The surface in question lies on a response regulatory domain-containing protein, where two helical stretches and their neighbouring loops present a mixture of hydrophobic, polar and charged side chains. The binder is a nanobody (VHH), with three variable loops, CDR1 to CDR3, on a supporting framework. Every structure and outcome here is computed, and nothing comes from measurement.

The target sequence, possibly one domain of the protein: MRRCILAIDDSKAIRFLLHTVLGKDYQVVTAPDACSAMFWLAKKNLPDLIIAEPQLPDVQDWELITEFSSSAIYRDIPLIVLSSLDKDATAAKCLKYGIADYYMKPFNPLELSETVQKLLSRVASKLNENEVN

The starting nanobody: QVQLVESGGGVVQPGRSLRLSCAASGFTFSEYDLGWYRQAPGKQRELVAYIHKGGRSTRYADSVKGRFTISRDNSKNTMYLQMNSLKPEDTAVYYCARFDLGSGGEIYWGQGTQVTVSS

The two are predicted to dock like this:
């Protein structure tokens, strides 16, 4: 597997589920909090897609999500939010931060997997388009 | 302007301890994740310890786990690296670093402090 997914969630059950569902097609790296994710990234690792729970024990509010969205390095990496908040709260936050791809927990793992595949295909299409530049 | 100044390096025998300090200025210290990197002669700079802005969440390279402890004191704008049970392979220039994900993932470096572990 060449494509890499960084999955950030403080629930061991969610990290296990994501590794199980996505790990057959992708390299899945899990992190239980923002610090673990940042440490992995600081080793100059770069994922092709990020799945993140925004409510993490070591950050306030959606701080990690906004740092990814504003970063020149990470803002172009597809991001899927897996939210423990209710639908209205999640939608409001995602609208505010420009996040198009999100799920509330509990979520359907097959639907998540299809979104991952779609987003990774869209990135490949964008790279091919930029070859003309 | 961002400034990071390391101190506390020196020459020590194997098995001894050192404590490095990083004095920071020019930014709001409590808002940033910090870390320690090291660079041995002829090697690439490597991350050895990382501390989250909240101060409780830390991570370490496998080569230093259990021997090194990173900490920060936001009231003093200072980060520390306690290095116990030093080995010759710990010999390197040690740099403190500030991570800035919001500015494109830039890493701001200090000038470094030499640690030499030799009999």
């Amino acid at each position: 597997m060449r494509r890499c997914i960084l999955a950030i969630d403080d629930s061991k059950a969610i990290r296990f589920l994501l590794h199980t569902v996505l790990g057959k097609d992708y390299q899945v790296v899990t992190a239980p909090d923002a610090c673990s994710a940042m440490f992995w990234l600081a080793k100059k690792n770069l994922p092709d897609l990020i799945i993140a729970e925004p409510q993490l024990p070591d950050v306030q509010d959606w701080e990690l999500i906004t740092e990814f969205s504003s970063s020149a390095i990470y803002r172009d990496i597809p991001l899927i939010v897996l939210s423990s908040l209710d639908k209205d709260a999640t939608a409001a936050k995602c609208l505010k931060y420009g996040i198009a791809d999100y799920y509330m927990k509990p979520f359907n793992p097959l639907e998540l997997s299809e979104t991952v595949q779609k987003l990774l295909s869209r990135v490949a299409s964008k790279l091919n388009e930029n070859e003309v530049n | 302007q961002v400034q990071l100044v390391e101190s506390g390096g020196g020459v020590v025998q194997p098995g001894r301890s050192l404590r490095l300090s990083c004095a920071a200025s020019g930014f709001t210290f409590s808002e940033y994740d910090l870390g320690w990197y090291r660079q041995a002669p002829g090697k690439q700079r490597e991350l050895v310890a990382y501390i989250h802005k909240g101060g409780r969440s830390t991570r370490y390279a496998d080569s230093v786990k259990g021997r090194f402890t990173i900490s920060r004191d936001n009231s003093k704008n200072t980060m520390y690296l306690q290095m116990n049970s030093l080995k010759p392979e710990d010999t390197a220039v040690y740099y403190c670093a500030r991570f800035d994900l919001g500015s494109g993932g830039e890493i701001y470096w200090g000038q470094g402090t030499q640690v030499t572990v030799s009999s």

Residues are numbered sequentially along each chain, without an antibody numbering scheme. The starting nanobody has no reliable predicted position on the target, and it serves as the best design so far until another beats it.

## Design 1: F99D

F99D appears detrimental to predicted binding. The swap replaces an aromatic ring in the binder's CDR3 with a small, negatively charged side chain. Losing hydrophobic surface may be the cost, but neither version docks convincingly, so contacts cannot confirm this. Phe99 stays.

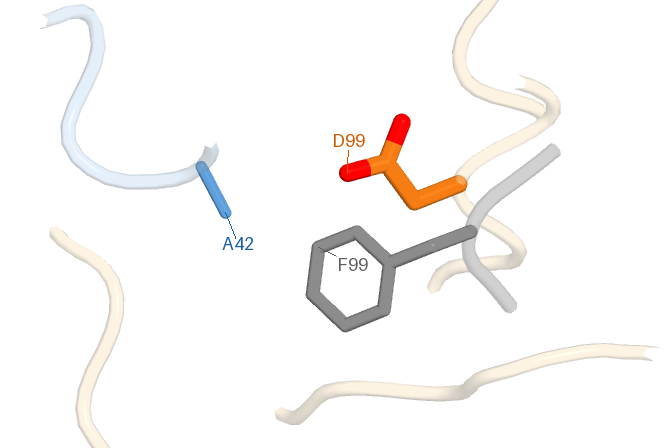
The F99D swap, with the old side chain in gray, the new one in orange and target Ala42 in blue. These views use one predicted model apiece and draw its polar contacts as dashes; the description keeps to bonds found in a majority of the models.

## Design 2: F99L

Engineered into the starting nanobody, F99L roughly preserves predicted binding. There is still no dependable pose. Leucine is tolerated where aspartate is not, which suggests that hydrophobic character matters more here than the ring. The swap is not kept.

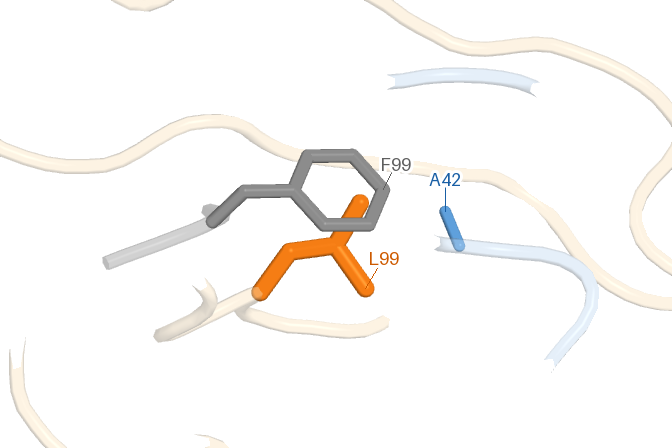
The F99L swap, shown with target Ala42.

## Design 3: L101I

With L101I, computed binding comes out about equal to that of the start. This CDR3 swap moves a branch point while conserving size and hydrophobicity, and the binder's placement remains uncertain. Leu101 stays.

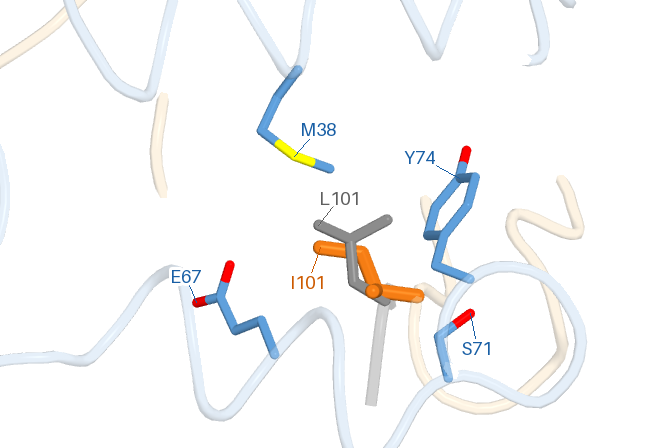
The L101I swap, with target Met38, Glu67, Ser71 and Tyr74.

## Design 4: D33I/F99K/L101M

Next is D33I/F99K/L101M, and predicted affinity worsens. CDR1 loses a negative charge, while CDR3 gains a positive charge and a flexible methionine. Charge at position 99 again accompanies a loss, but with simultaneous swaps and no settled pose, the cause cannot be isolated. None is carried forward.

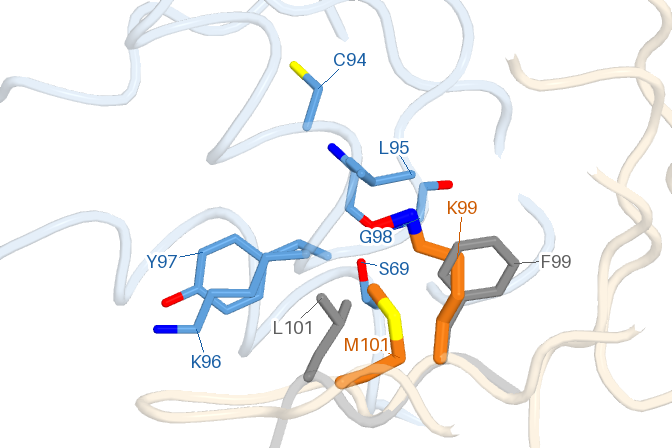
L101M and F99K, with the old binder laid onto the new pose and target residues including Leu95, Lys96 and Tyr97.

## Design 5: K53N/T58F/G104W

K53N/T58F/G104W appears harmful to modelled binding. It removes a positive charge from CDR2 and adds large aromatic side chains to CDR2 and CDR3. The added bulk yields no trustworthy pose, so the loss has no structural explanation, and the start remains the best design so far.

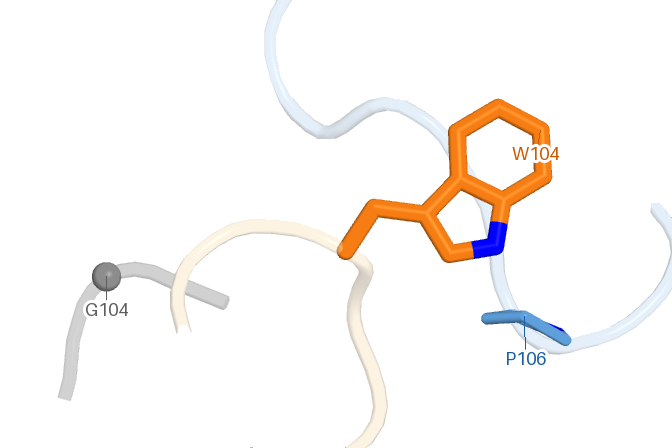
G104W and target Pro106, with the old binder laid onto the new pose.

## Design 6: H52Y/S57D/F99D

Built into the starting nanobody, H52Y/S57D/F99D is predicted to loosen binding. CDR2 gains a larger ring and an acid, and the docking stays unresolved. F99D is unfavorable alone and could account for the result, so we learn little about its companions. The set is dropped.

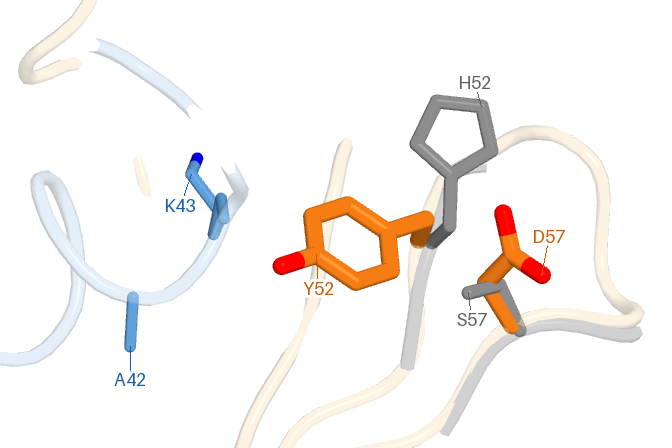
H52Y and S57D with target Ala42 and Lys43, the old binder superimposed on the new pose.

## Design 7: G105D

With G105D, computed binding comes out weaker than for the start. Aspartate adds charge to CDR3 and restricts the backbone more than glycine does. Either could matter, but there are no reliable contacts to consult. The swap is discarded.

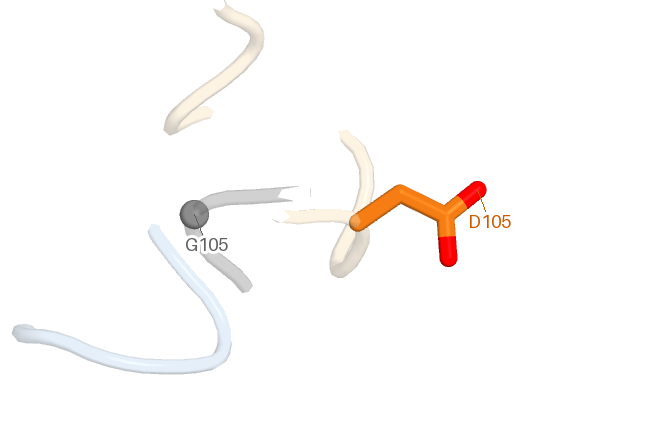
G105D with the old binder laid onto the new pose and no target residue near enough to draw.

## Design 8: G102F

Next is G102F, and predicted affinity improves. The nanobody now takes a well-defined position. Its new CDR3 residue, Phe102, rests against target Met38, Glu67, Phe68, Ser71 and Tyr74, while its backbone hydrogen-bonds to target Ser71 and to the backbone of Ala72.

Glycine offers no side chain to bury, whereas a phenyl ring suits methionine and aromatic neighbours, so the ring plausibly anchors the loop. This becomes the best design so far.

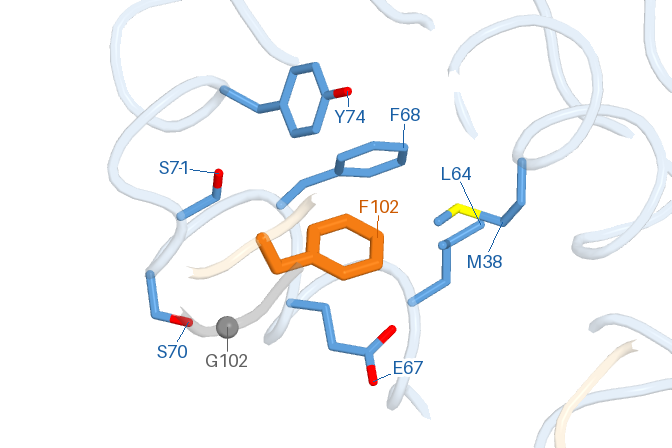
The G102F swap among target Met38, Leu64, Glu67, Phe68, Ser70, Ser71 and Tyr74.

## Design 9: F102L

F102L appears inconsequential for predicted binding. Leu102 keeps only the packing against target Glu67, without the other neighbours or the hydrogen bonds of Phe102. These contacts do not explain the tie, although it suggests that a sizeable hydrophobic residue can serve here without being aromatic. Phe102 stays.

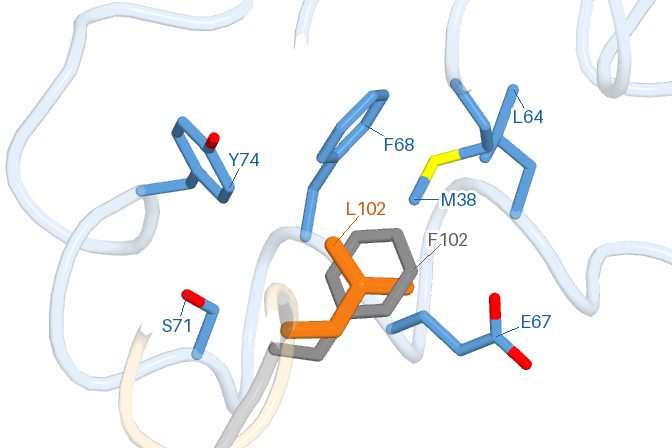
The F102L swap, with target Met38, Leu64, Glu67, Phe68, Ser71 and Tyr74.

## Design 10: Y50V

Introduced into the best design so far, Y50V leaves modelled binding about the same. In CDR2, Tyr50 lies across target Cys35, Met38, Phe39 and Ala42, whereas the smaller valine reaches only Phe39. Binder Arg59 also loses its packing on target Cys35 and its hydrogen bond to Ser36.

Binder Asp33 gains contact with target Met38, which may compensate in part, but the tie is not fully explained. The swap is not adopted.

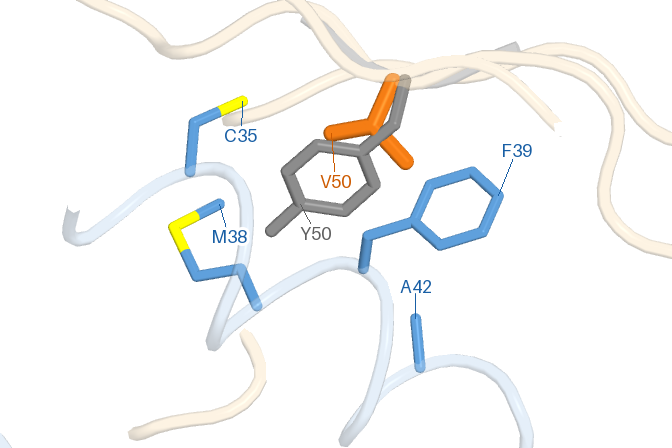
The Y50V swap, with target Cys35, Met38, Phe39 and Ala42.

## Design 11: Y50K/F102Y/I107W

With Y50K/F102Y/I107W, predicted binding comes out far weaker than for the best design so far, and the defined pose disappears. Lysine puts a charge where Tyr50 meets a largely hydrophobic patch. Tyrosine adds a hydroxyl to the well-surrounded ring at 102, and tryptophan enlarges a CDR3 residue that only grazes target Ala42. Any of these could disturb the fit, and all are dropped.

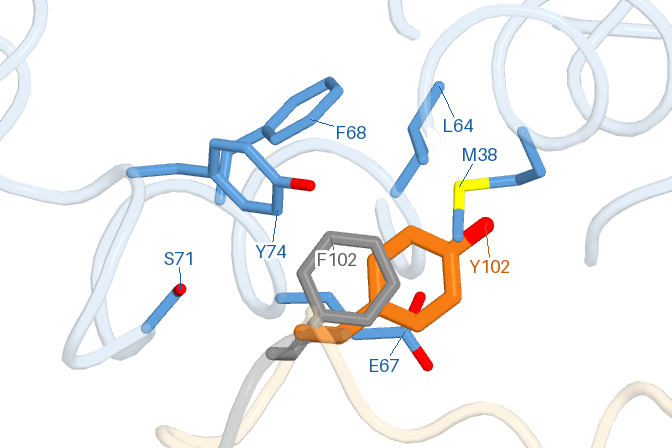
F102Y with target residues including Met38, Phe68 and Tyr74, the variant laid onto the earlier design's pose.

## Design 12: Y50L/H52L/G105N

Next is Y50L/H52L/G105N, and predicted affinity improves greatly. Leu50 retains contact with target Cys35, Met38 and Phe39 but not Ala42. Also in CDR2, His52 touches target Cys35, while Leu52 reaches Met38 as well. Asn105, like the glycine it replaces, just brushes target Ile73, and binder Phe102 loses its backbone hydrogen bond with target Ala72.

Leucine may suit the sulfur-containing side chains better than polar histidine does. Still, the contact changes are modest for so large a gain, and no swap can take the credit alone. All are carried into the new best design so far.

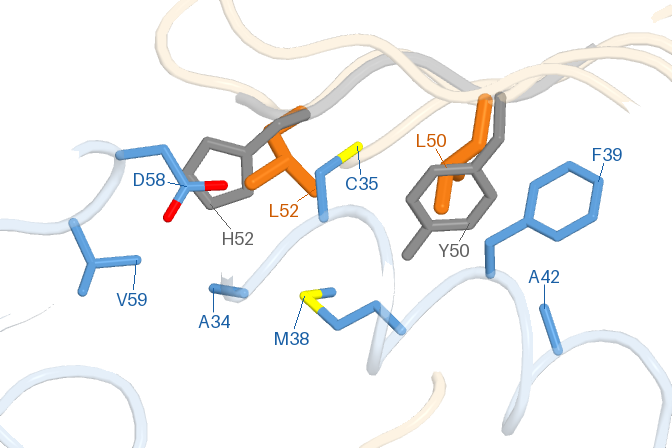
Y50L and H52L, with target residues including Cys35, Met38, Phe39, Ala42 and Asp58.

## Design 13: L50Y

L50Y appears strongly beneficial to predicted binding. The restored tyrosine keeps target Met38 and Phe39, gives up Cys35 and regains Ala42. Binder Leu52 meanwhile exchanges target Met38 for Asp58. The longer, flat ring probably covers this helix face better than leucine does, and this becomes the best design so far.

Notice that a successful combination can hide an unfavorable swap. This design differs from design 8 only by H52L/G105N, so that pair accounts for the advance over it, though their separate shares are unknown.

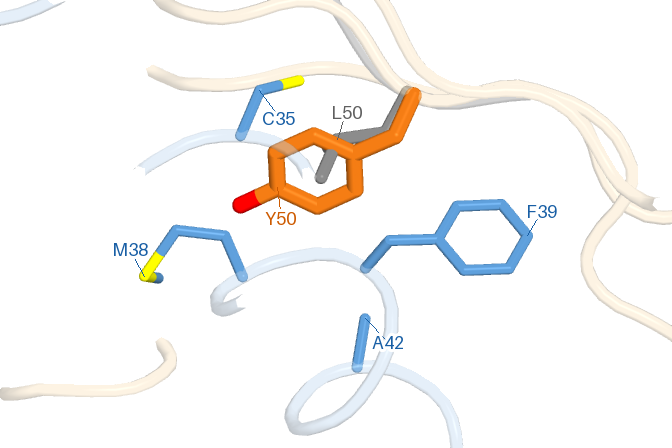
The L50Y swap, with target Cys35, Met38, Phe39 and Ala42.

## Design 14: R56L

Engineered into the best design so far, R56L roughly preserves computed binding. Arg56 in CDR2 only skims target Gln60, and leucine makes no lasting contact. The position seems peripheral, which would explain why losing its charge matters little. Arg56 stays.

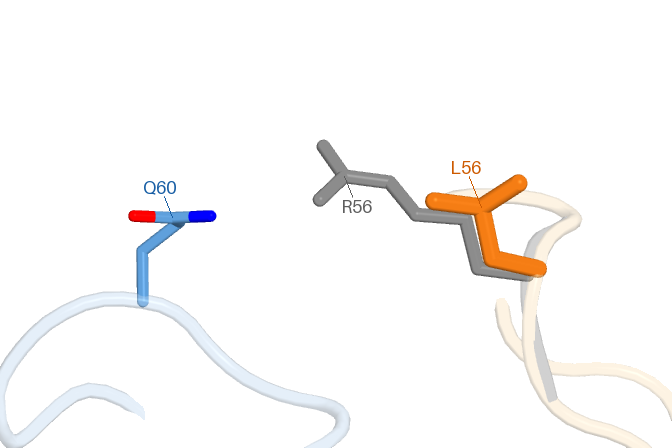
The R56L swap, shown with target Gln60.

## Design 15: R59I

With R59I, predicted binding comes out weaker than for the best design so far. At this CDR2 position both side chains lie against target Cys35, Ser36 and Phe39, but the binder's framework residue Leu47 loses contact with target Lys43. The short, branched isoleucine may seat the binder differently from the long, flexible arginine, even with the same partners. Arg59 stays.

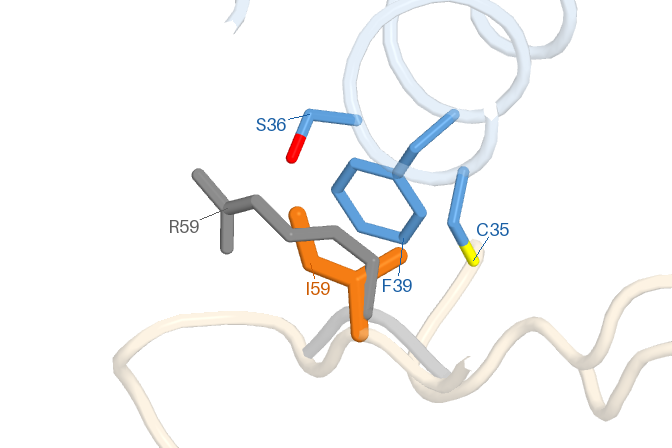
The R59I swap, with target Cys35, Ser36 and Phe39.

## Design 16: Y50W

Next is Y50W, and predicted affinity worsens. Trp50 keeps target Phe39 and Ala42 but loses Met38. Further away, binder Lys53 loses its salt bridge to target Glu67, and binder Phe102 its backbone hydrogen bond to target Ser71. The larger ring probably shifts the binder enough to disturb contacts around the other helix. Tyr50 stays.

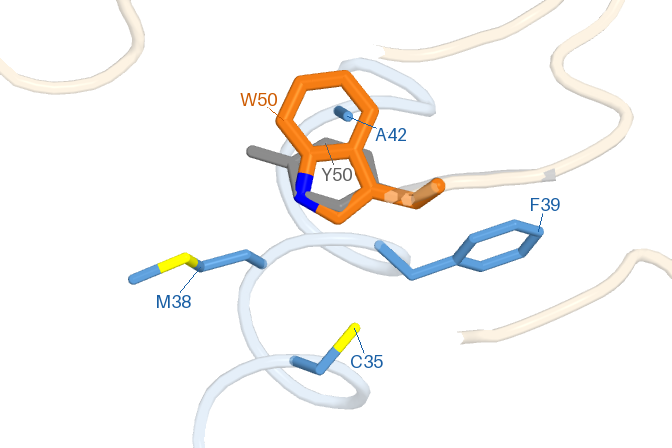
The Y50W swap, with target Cys35, Met38, Phe39 and Ala42.

## What this target wants from a binder

The best design overall is design 13, which carries H52L/G102F/G105N relative to the start. It is predicted to bind far better, through a confidently modelled interface.

Its sequence: QVQLVESGGGVVQPGRSLRLSCAASGFTFSEYDLGWYRQAPGKQRELVAYILKGGRSTRYADSVKGRFTISRDNSKNTMYLQMNSLKPEDTAVYYCARFDLFSGNEIYWGQGTQVTVSS

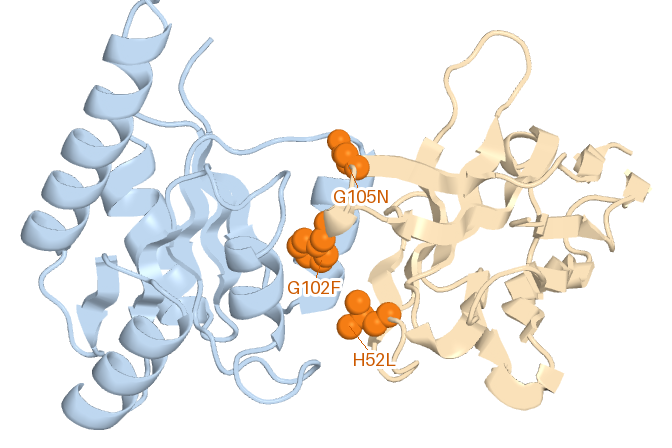
The whole final complex, with the target in pale blue, the binder in pale orange and the side chains that differ from the start as orange spheres.

The predictions favor hydrophobic cover for target Met38, Phe39, Ala42, Phe68 and Tyr74. In CDR3, this means a substantial nonpolar side chain at 102, where phenylalanine establishes the pose and leucine does about as well. Binder Phe99 meets target Ala42, and Leu101 meets Met38, Leu41 and Ala42. In CDR2, leucine at 52 is favored in combination with Asn105 of CDR3, which lies against target Ile73 in the final model. With that pair present, tyrosine at 50 beats both leucine and tryptophan, although valine matches it in the earlier background.

Polar contacts border this core. Binder Lys53 forms salt bridges with target Glu63 and Glu67, binder Ser57 hydrogen-bonds to target Asp58, and arginine is preferred to isoleucine at 59. From the framework, Tyr37 hydrogen-bonds to the backbone of target Ala42, while Leu47 rests on target Phe39, Ala42 and Lys43. Binder position 56 seems to allow some freedom.

The predictions argue against aspartate at 99 or 105, a return to glycine at 102, tryptophan at 50, and the combination Y50K/F102Y/I107W. Overall, they favor nonpolar and aromatic side chains sized to fit the helical surface, with charged and hydrogen-bonding partners at its edge.